Client: The target is a bacterial citrate lyase acyl carrier protein: MKIAHPAFAGTLESSDLQVRIEPNNDGGIELVLDSTVEQQFGHAIRQVVLHTLDAMQVRDALVTIEDKGALDCVIRARVQAAVMRACDVQNIEWSQLS

The starting design is a nanobody: EVQLVESGGGLVQPGGSLRLSCAASDYTIIFILMGWYRQAPGKGREFVAAIWRNGKPYYADSVKGRFTISRDNSKNTVYLQMNSLRAEDTAVYYCAAQSLYNDGGDYWGQGTQVTVSS

How does it sit on the target?

Consultant: The structures and binding effects here are all computed, with none measured experimentally. Numbering is sequential along each chain, not by an antibody scheme.

In the binder's CDR2, Trp52 lies across target Pro6, Ala7, Phe8, Arg20 and Glu22, while Lys56 forms a salt bridge with that glutamate. CDR1 and the framework help cover target His5, Pro6 and Phe8. In CDR3, Gln98 hydrogen-bonds to the backbone of target Phe8, Asp103 pairs with target Arg78, and the backbones of Asp103 and Gly104 hydrogen-bond to target Arg85.

Client: What does D106W in the binder's CDR3 do?

Consultant: Predicted affinity rises. Asp106 has no steady contact, whereas tryptophan rests against target Arg85, probably because a broad aromatic ring suits arginine's flat, charged end. Binder Gln98 also gains contact with target Ala7, and binder Asp103 with target Gly10 and Thr11. This mutant becomes the best design so far, and further changes build on it.

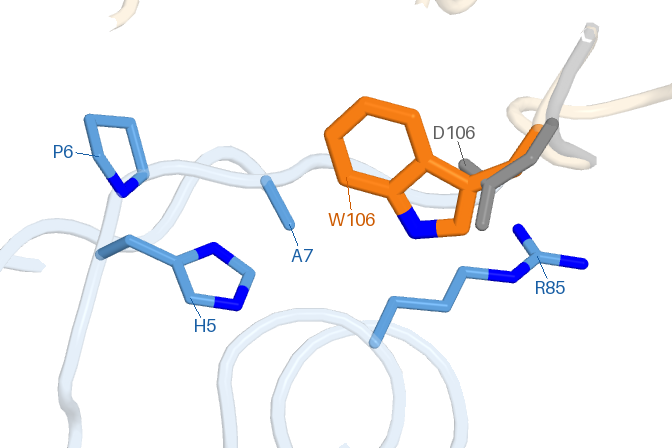
D106W near target His5, Pro6, Ala7 and Arg85, with the old side chain gray, the new one orange and target residues blue. In every panel, a dashed line is a polar contact in that particular model; the text counts only contacts that most of the models share.

Client: And W52I+N102E, in CDR2 and CDR3?

Consultant: Predicted binding is weaker. Isoleucine keeps target Phe8 and Arg20 but loses Pro6, Ala7 and the hydrogen bond to Glu22, and the binder shifts. Glu102 gives up asparagine's faint contact with target Arg85. The missing ring is the likelier cause, though the changes are not separated.

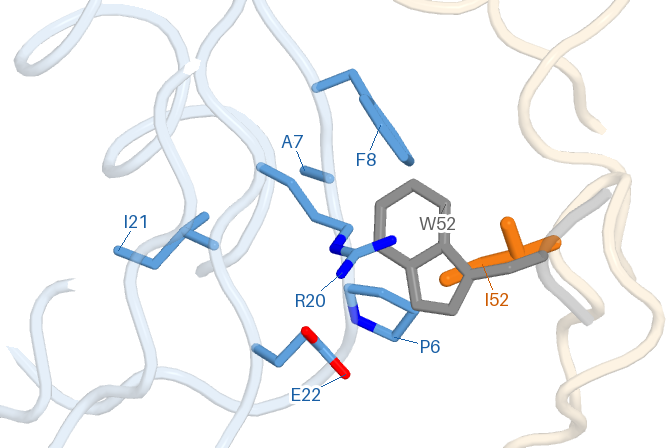
W52I among target Pro6, Phe8, Arg20 and Glu22.

Client: What about N102V+D103H in CDR3?

Consultant: It comes out behind in the prediction. Asp103 has a salt bridge to target Arg78 and backbone hydrogen bonds to target Gly10 and Arg85. Neither new residue holds a steady contact, and binder Trp106 leaves Arg85. Losing the acid opposite an arginine plausibly explains much of this.

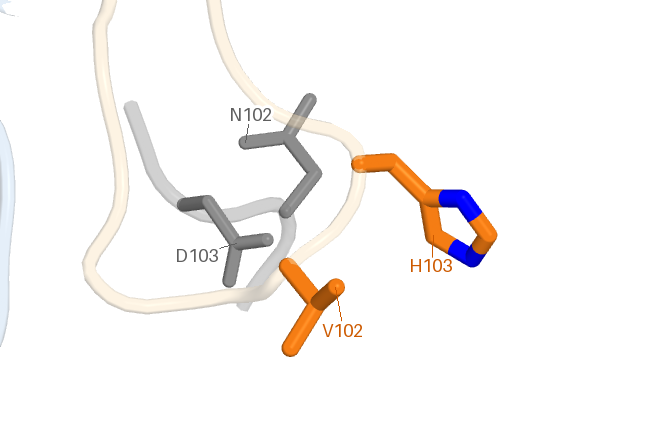
N102V+D103H, with the old binder laid onto the new pose and no target residue close enough to draw.

Client: How does I32L in CDR1 fare?

Consultant: Predicted affinity is about the same. Leucine keeps isoleucine's contact with target Phe8 and adds Arg20, while the framework reaches target Val89. Either hydrophobic side chain seems adequate, and Ile32 stays.

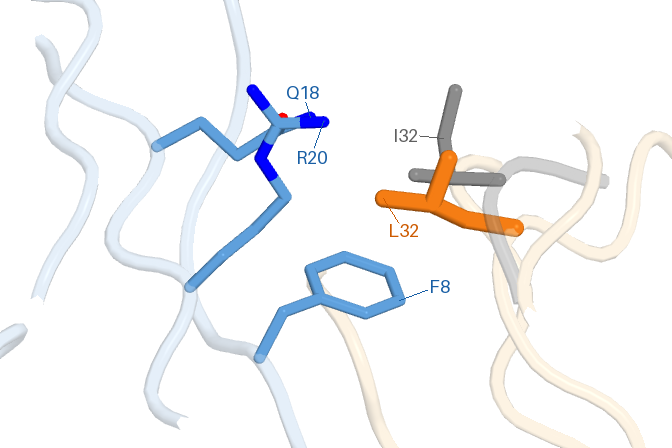
I32L beside target Phe8, Gln18 and Arg20.

Client: And G104S in CDR3?

Consultant: Computed binding goes down. Glycine's backbone hydrogen bond to target Arg85 gives way to a glancing contact, and neighbouring Asp103 loses its bond to target Gly10. Glycine allows backbone shapes that other residues resist, so even serine may distort this loop.

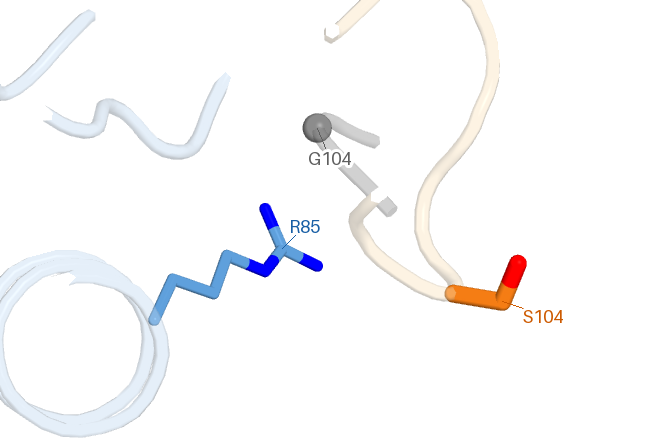
G104S near target Arg85, with the old binder laid onto the new pose.

Client: What happens with D103R+W106S, both in CDR3?

Consultant: Predicted affinity falls sharply, and the binder cannot be placed reliably. A positive charge replaces the partner of target Arg78, and the ring against target Arg85 disappears. Repulsion and lost packing are both plausible, but their shares are unknown.

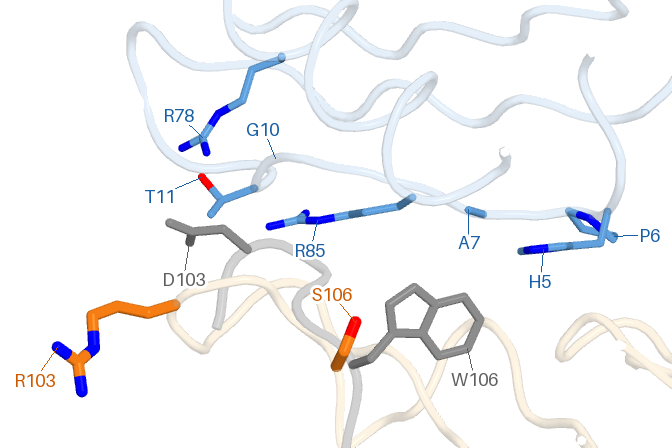
D103R+W106S laid onto the earlier pose, near target Gly10, Thr11, Arg78 and Arg85.

Client: What about W106F?

Consultant: It comes out level in the prediction. Phenylalanine also lies against target Arg85, suggesting that a smaller aromatic ring can serve. Binder Trp108 gains target Ile92 and Trp94, while binder Ala50 loses target Pro6. The best design so far keeps Trp106.

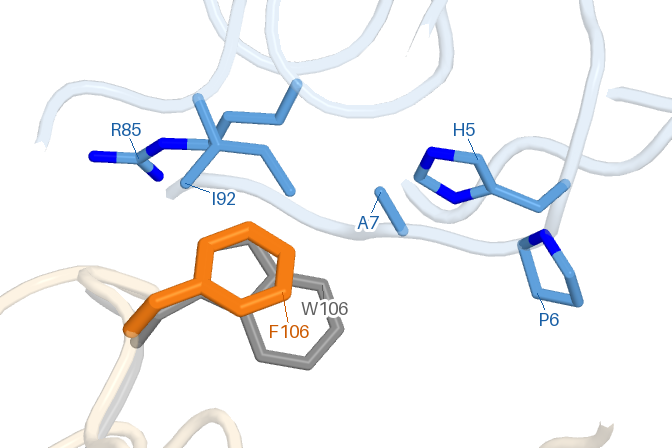
W106F with target His5, Arg85 and Ile92.

Client: And W52Y in CDR2?

Consultant: Predicted binding is much weaker. Tyrosine retains target Pro6 and Arg20 but loses Ala7, Phe8 and the Glu22 hydrogen bond. Binder Ala50 and Tyr58 lose packing too. This single change suggests that being aromatic is not enough here: the site seems to need tryptophan's breadth and its ring NH donor.

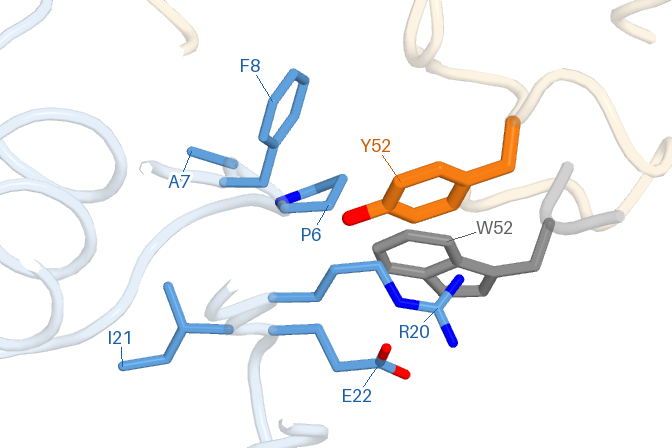
W52Y among target Pro6, Ala7, Phe8, Arg20 and Glu22.

Client: What does S99V in CDR3 do?

Consultant: Computed binding is essentially unchanged. Valine, like serine, only grazes target Phe8. New framework contacts with target Val89 and Trp94 bring no clear benefit, so the change is not kept.

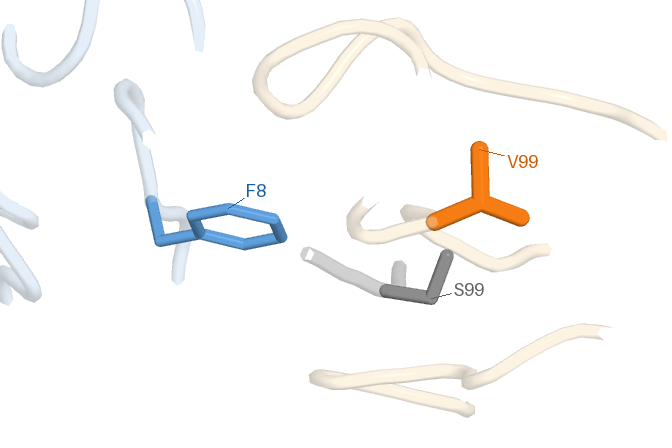
S99V beside target Phe8.

Client: And S99W+G104W in the same loop?

Consultant: This mutant comes out far behind in the prediction, with no dependable bound arrangement. Bulky rings replace a serine near target Phe8 and the glycine bonded to target Arg85. Crowding or loop distortion could be responsible, from either change.

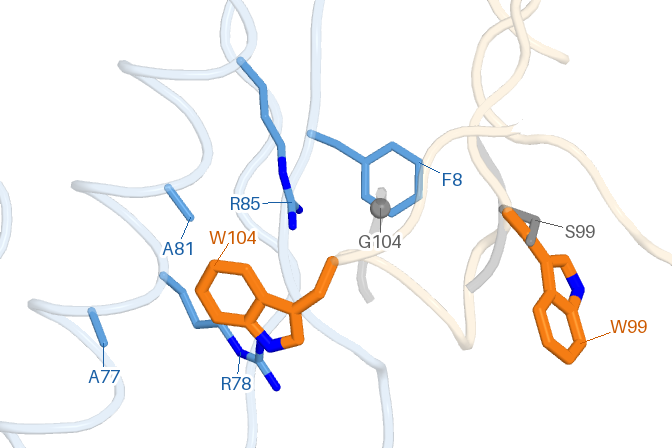
S99W+G104W laid onto the earlier pose, near target Phe8, Arg78, Ala81 and Arg85.

Client: How about W52D+G104V?

Consultant: Predicted affinity is lower. Asp52 makes a salt bridge with target Arg20 but gives up tryptophan's broad packing. Val104 loses the backbone bond to target Arg85, and binder Asp103 loses its bond to target Gly10. The new charge pair apparently cannot repay those combined losses.

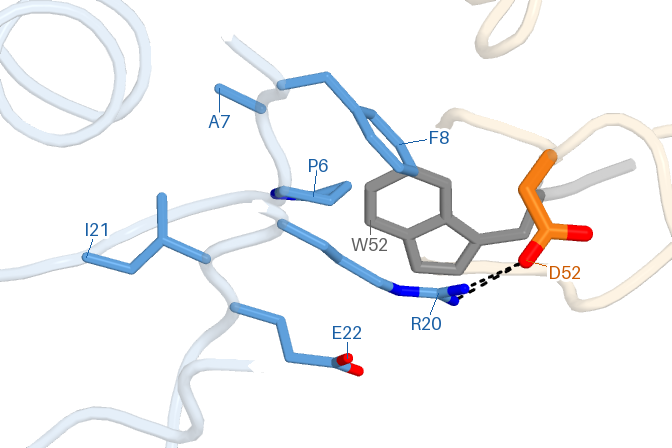
W52D with target Pro6, Phe8, Arg20 and Glu22.

Client: What about S99E?

Consultant: Predicted affinity falls. The residue still only brushes target Phe8, but binder Asp103 loses packing against target Thr11 and Arg78, and binder Trp106 against target Arg85. The effect looks indirect, perhaps through the longer, charged side chain unsettling CDR3.

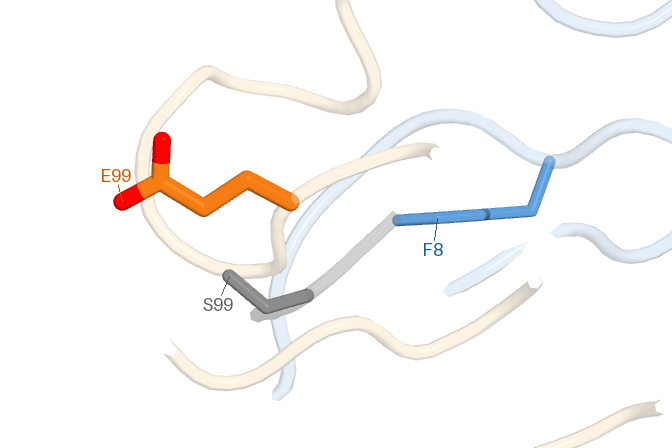
S99E beside target Phe8.

Client: And Y58W+W106H, in CDR2 and CDR3?

Consultant: Computed binding goes down. Trp58 covers target Pro6 and Pro23 as tyrosine does, while His106 scarcely reaches target Arg85. Binder Tyr37 also loses its hydrogen bond to target His5. Poorer cover of the arginine may matter, but neither change is isolated.

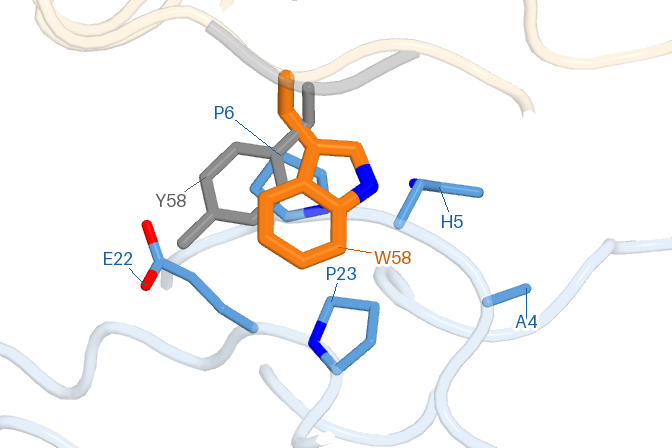
Y58W near target His5, Pro6, Glu22 and Pro23.

Client: What does Q98L in CDR3 do?

Consultant: Predicted affinity is far lower, and no trustworthy placement emerges. Gln98 sits against target Ala7 and Phe8 and hydrogen-bonds to the Phe8 backbone. Leucine is similar in size, but its side chain cannot make that bond, which suggests the amide is an anchor.

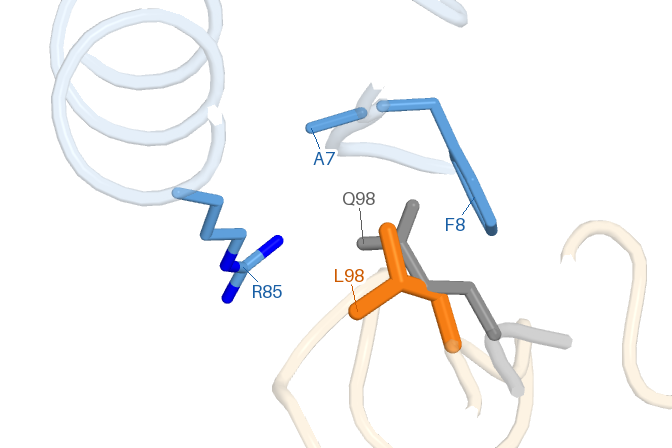
Q98L with target Ala7, Phe8 and Arg85.

Client: And L100G, also in CDR3?

Consultant: Predicted binding holds about steady. Leucine's packing against target Phe8 becomes light contact with Phe8, Gly10 and Thr11. That side chain seems to contribute little overall, though the best design so far retains it.

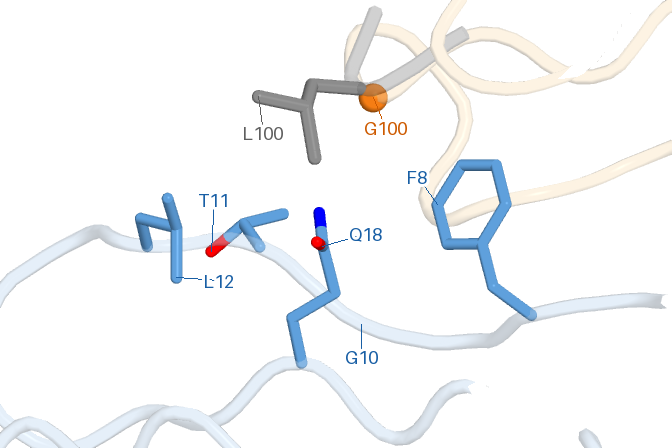
L100G near target Phe8, Gly10 and Thr11.

Client: How does Y58R+W106Q fare?

Consultant: Computed binding goes down steeply, leaving the binder's position uncertain. The mutant removes the aromatic rings that meet target Pro6, Pro23 and Arg85. Flexible polar side chains probably replace those flat surfaces poorly, although either change could dominate.

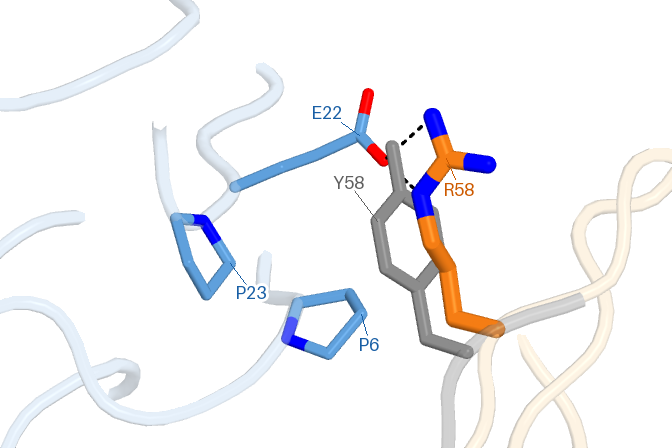
Y58R near target Pro6, Glu22 and Pro23.

Client: What about L100F+G104N?

Consultant: Predicted binding is weaker. Residue 100 trades target Phe8 for Thr11, Asn104 loses the backbone bond to target Arg85, and binder Asp103 comes away from target Gly10 and Thr11. The resemblance to G104S points toward the lost glycine, without clearing Phe100.

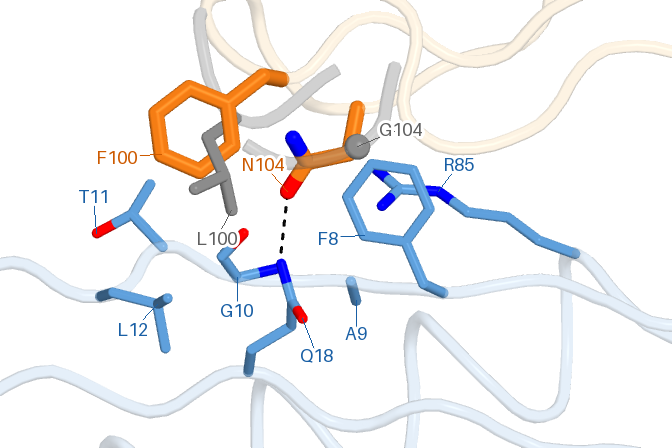
L100F+G104N with target Phe8, Gly10, Thr11 and Arg85.

Client: And S99A+N102D in CDR3?

Consultant: It comes out ahead in the prediction and becomes the best design so far. Before and after, residue 99 just skims target Phe8 and residue 102 target Arg85, so the contacts do not explain the gain. Extra negative charge near the arginine or a better-settled loop might help, but neither change can be credited alone.

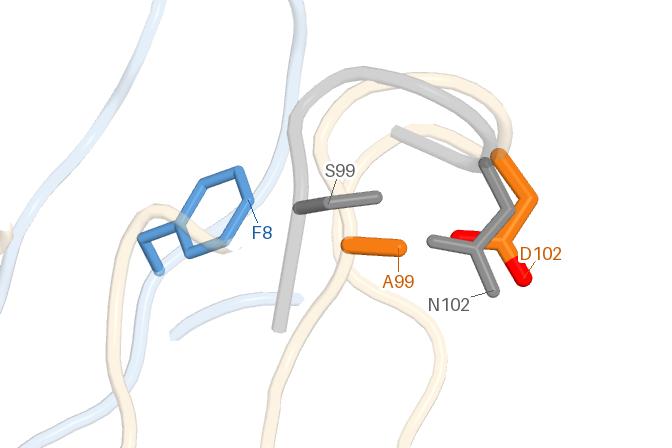
S99A+N102D with target Phe8.

Client: From there, what does L33A+A99K do, in CDR1 and CDR3?

Consultant: Predicted affinity falls a long way, with no reliable model of the complex. Alanine shortens the leucine resting on target Pro6, while lysine puts a long, positive side chain near target Phe8. Either could disrupt the fit, and neither is kept.

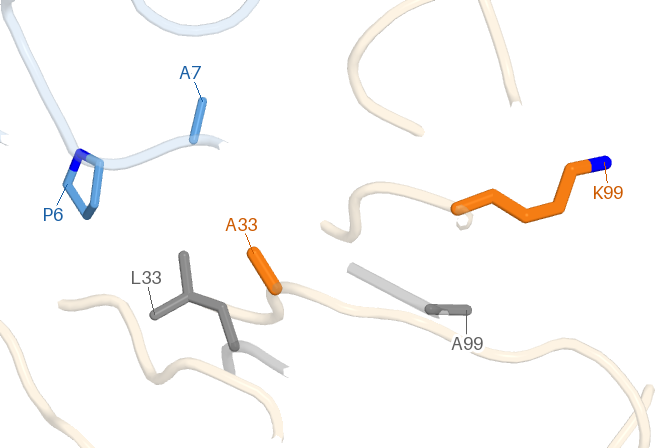
L33A+A99K near target Pro6 and Ala7.

Client: Which design is best overall?

Consultant: The one carrying S99A+N102D+D106W: EVQLVESGGGLVQPGGSLRLSCAASDYTIIFILMGWYRQAPGKGREFVAAIWRNGKPYYADSVKGRFTISRDNSKNTVYLQMNSLRAEDTAVYYCAAQALYDDGGWYWGQGTQVTVSS

Its predicted binding is much stronger than the starting design's, and its interface is modelled with confidence. Binder Trp106 here lies against target His5 and Arg85 and hydrogen-bonds to the Arg85 backbone.

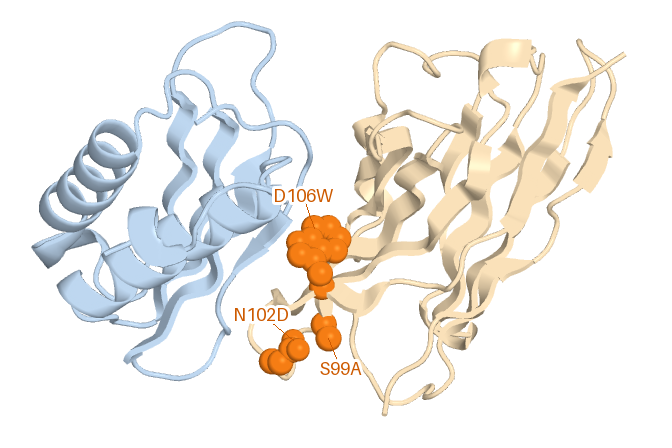
The whole final complex, with the target pale blue, the binder pale orange and side chains that differ from the start as orange spheres.

Client: So what does this target want from a binder?

Consultant: The predictions favor tryptophan at binder position 52, spanning target Pro6 to Phe8 and bonding to Glu22, and glutamine at 98 for the target's Phe8 backbone. Around target Arg78 and Arg85, they favor aspartate at 103, glycine at 104 and tryptophan or phenylalanine at 106. Ala99 and Asp102 are favored as a pair. The case for keeping binder Leu33, Tyr58 and Asp103 rests on contacts and combined changes, so it is less direct.

Position 32 tolerates leucine, 99 valine and 100 glycine. The predictions argue against shrinking residue 52, removing the amide at 98, adding a side chain at 104, putting long charged residues at 99, or giving up the acid and aromatic ring that face the target's arginines.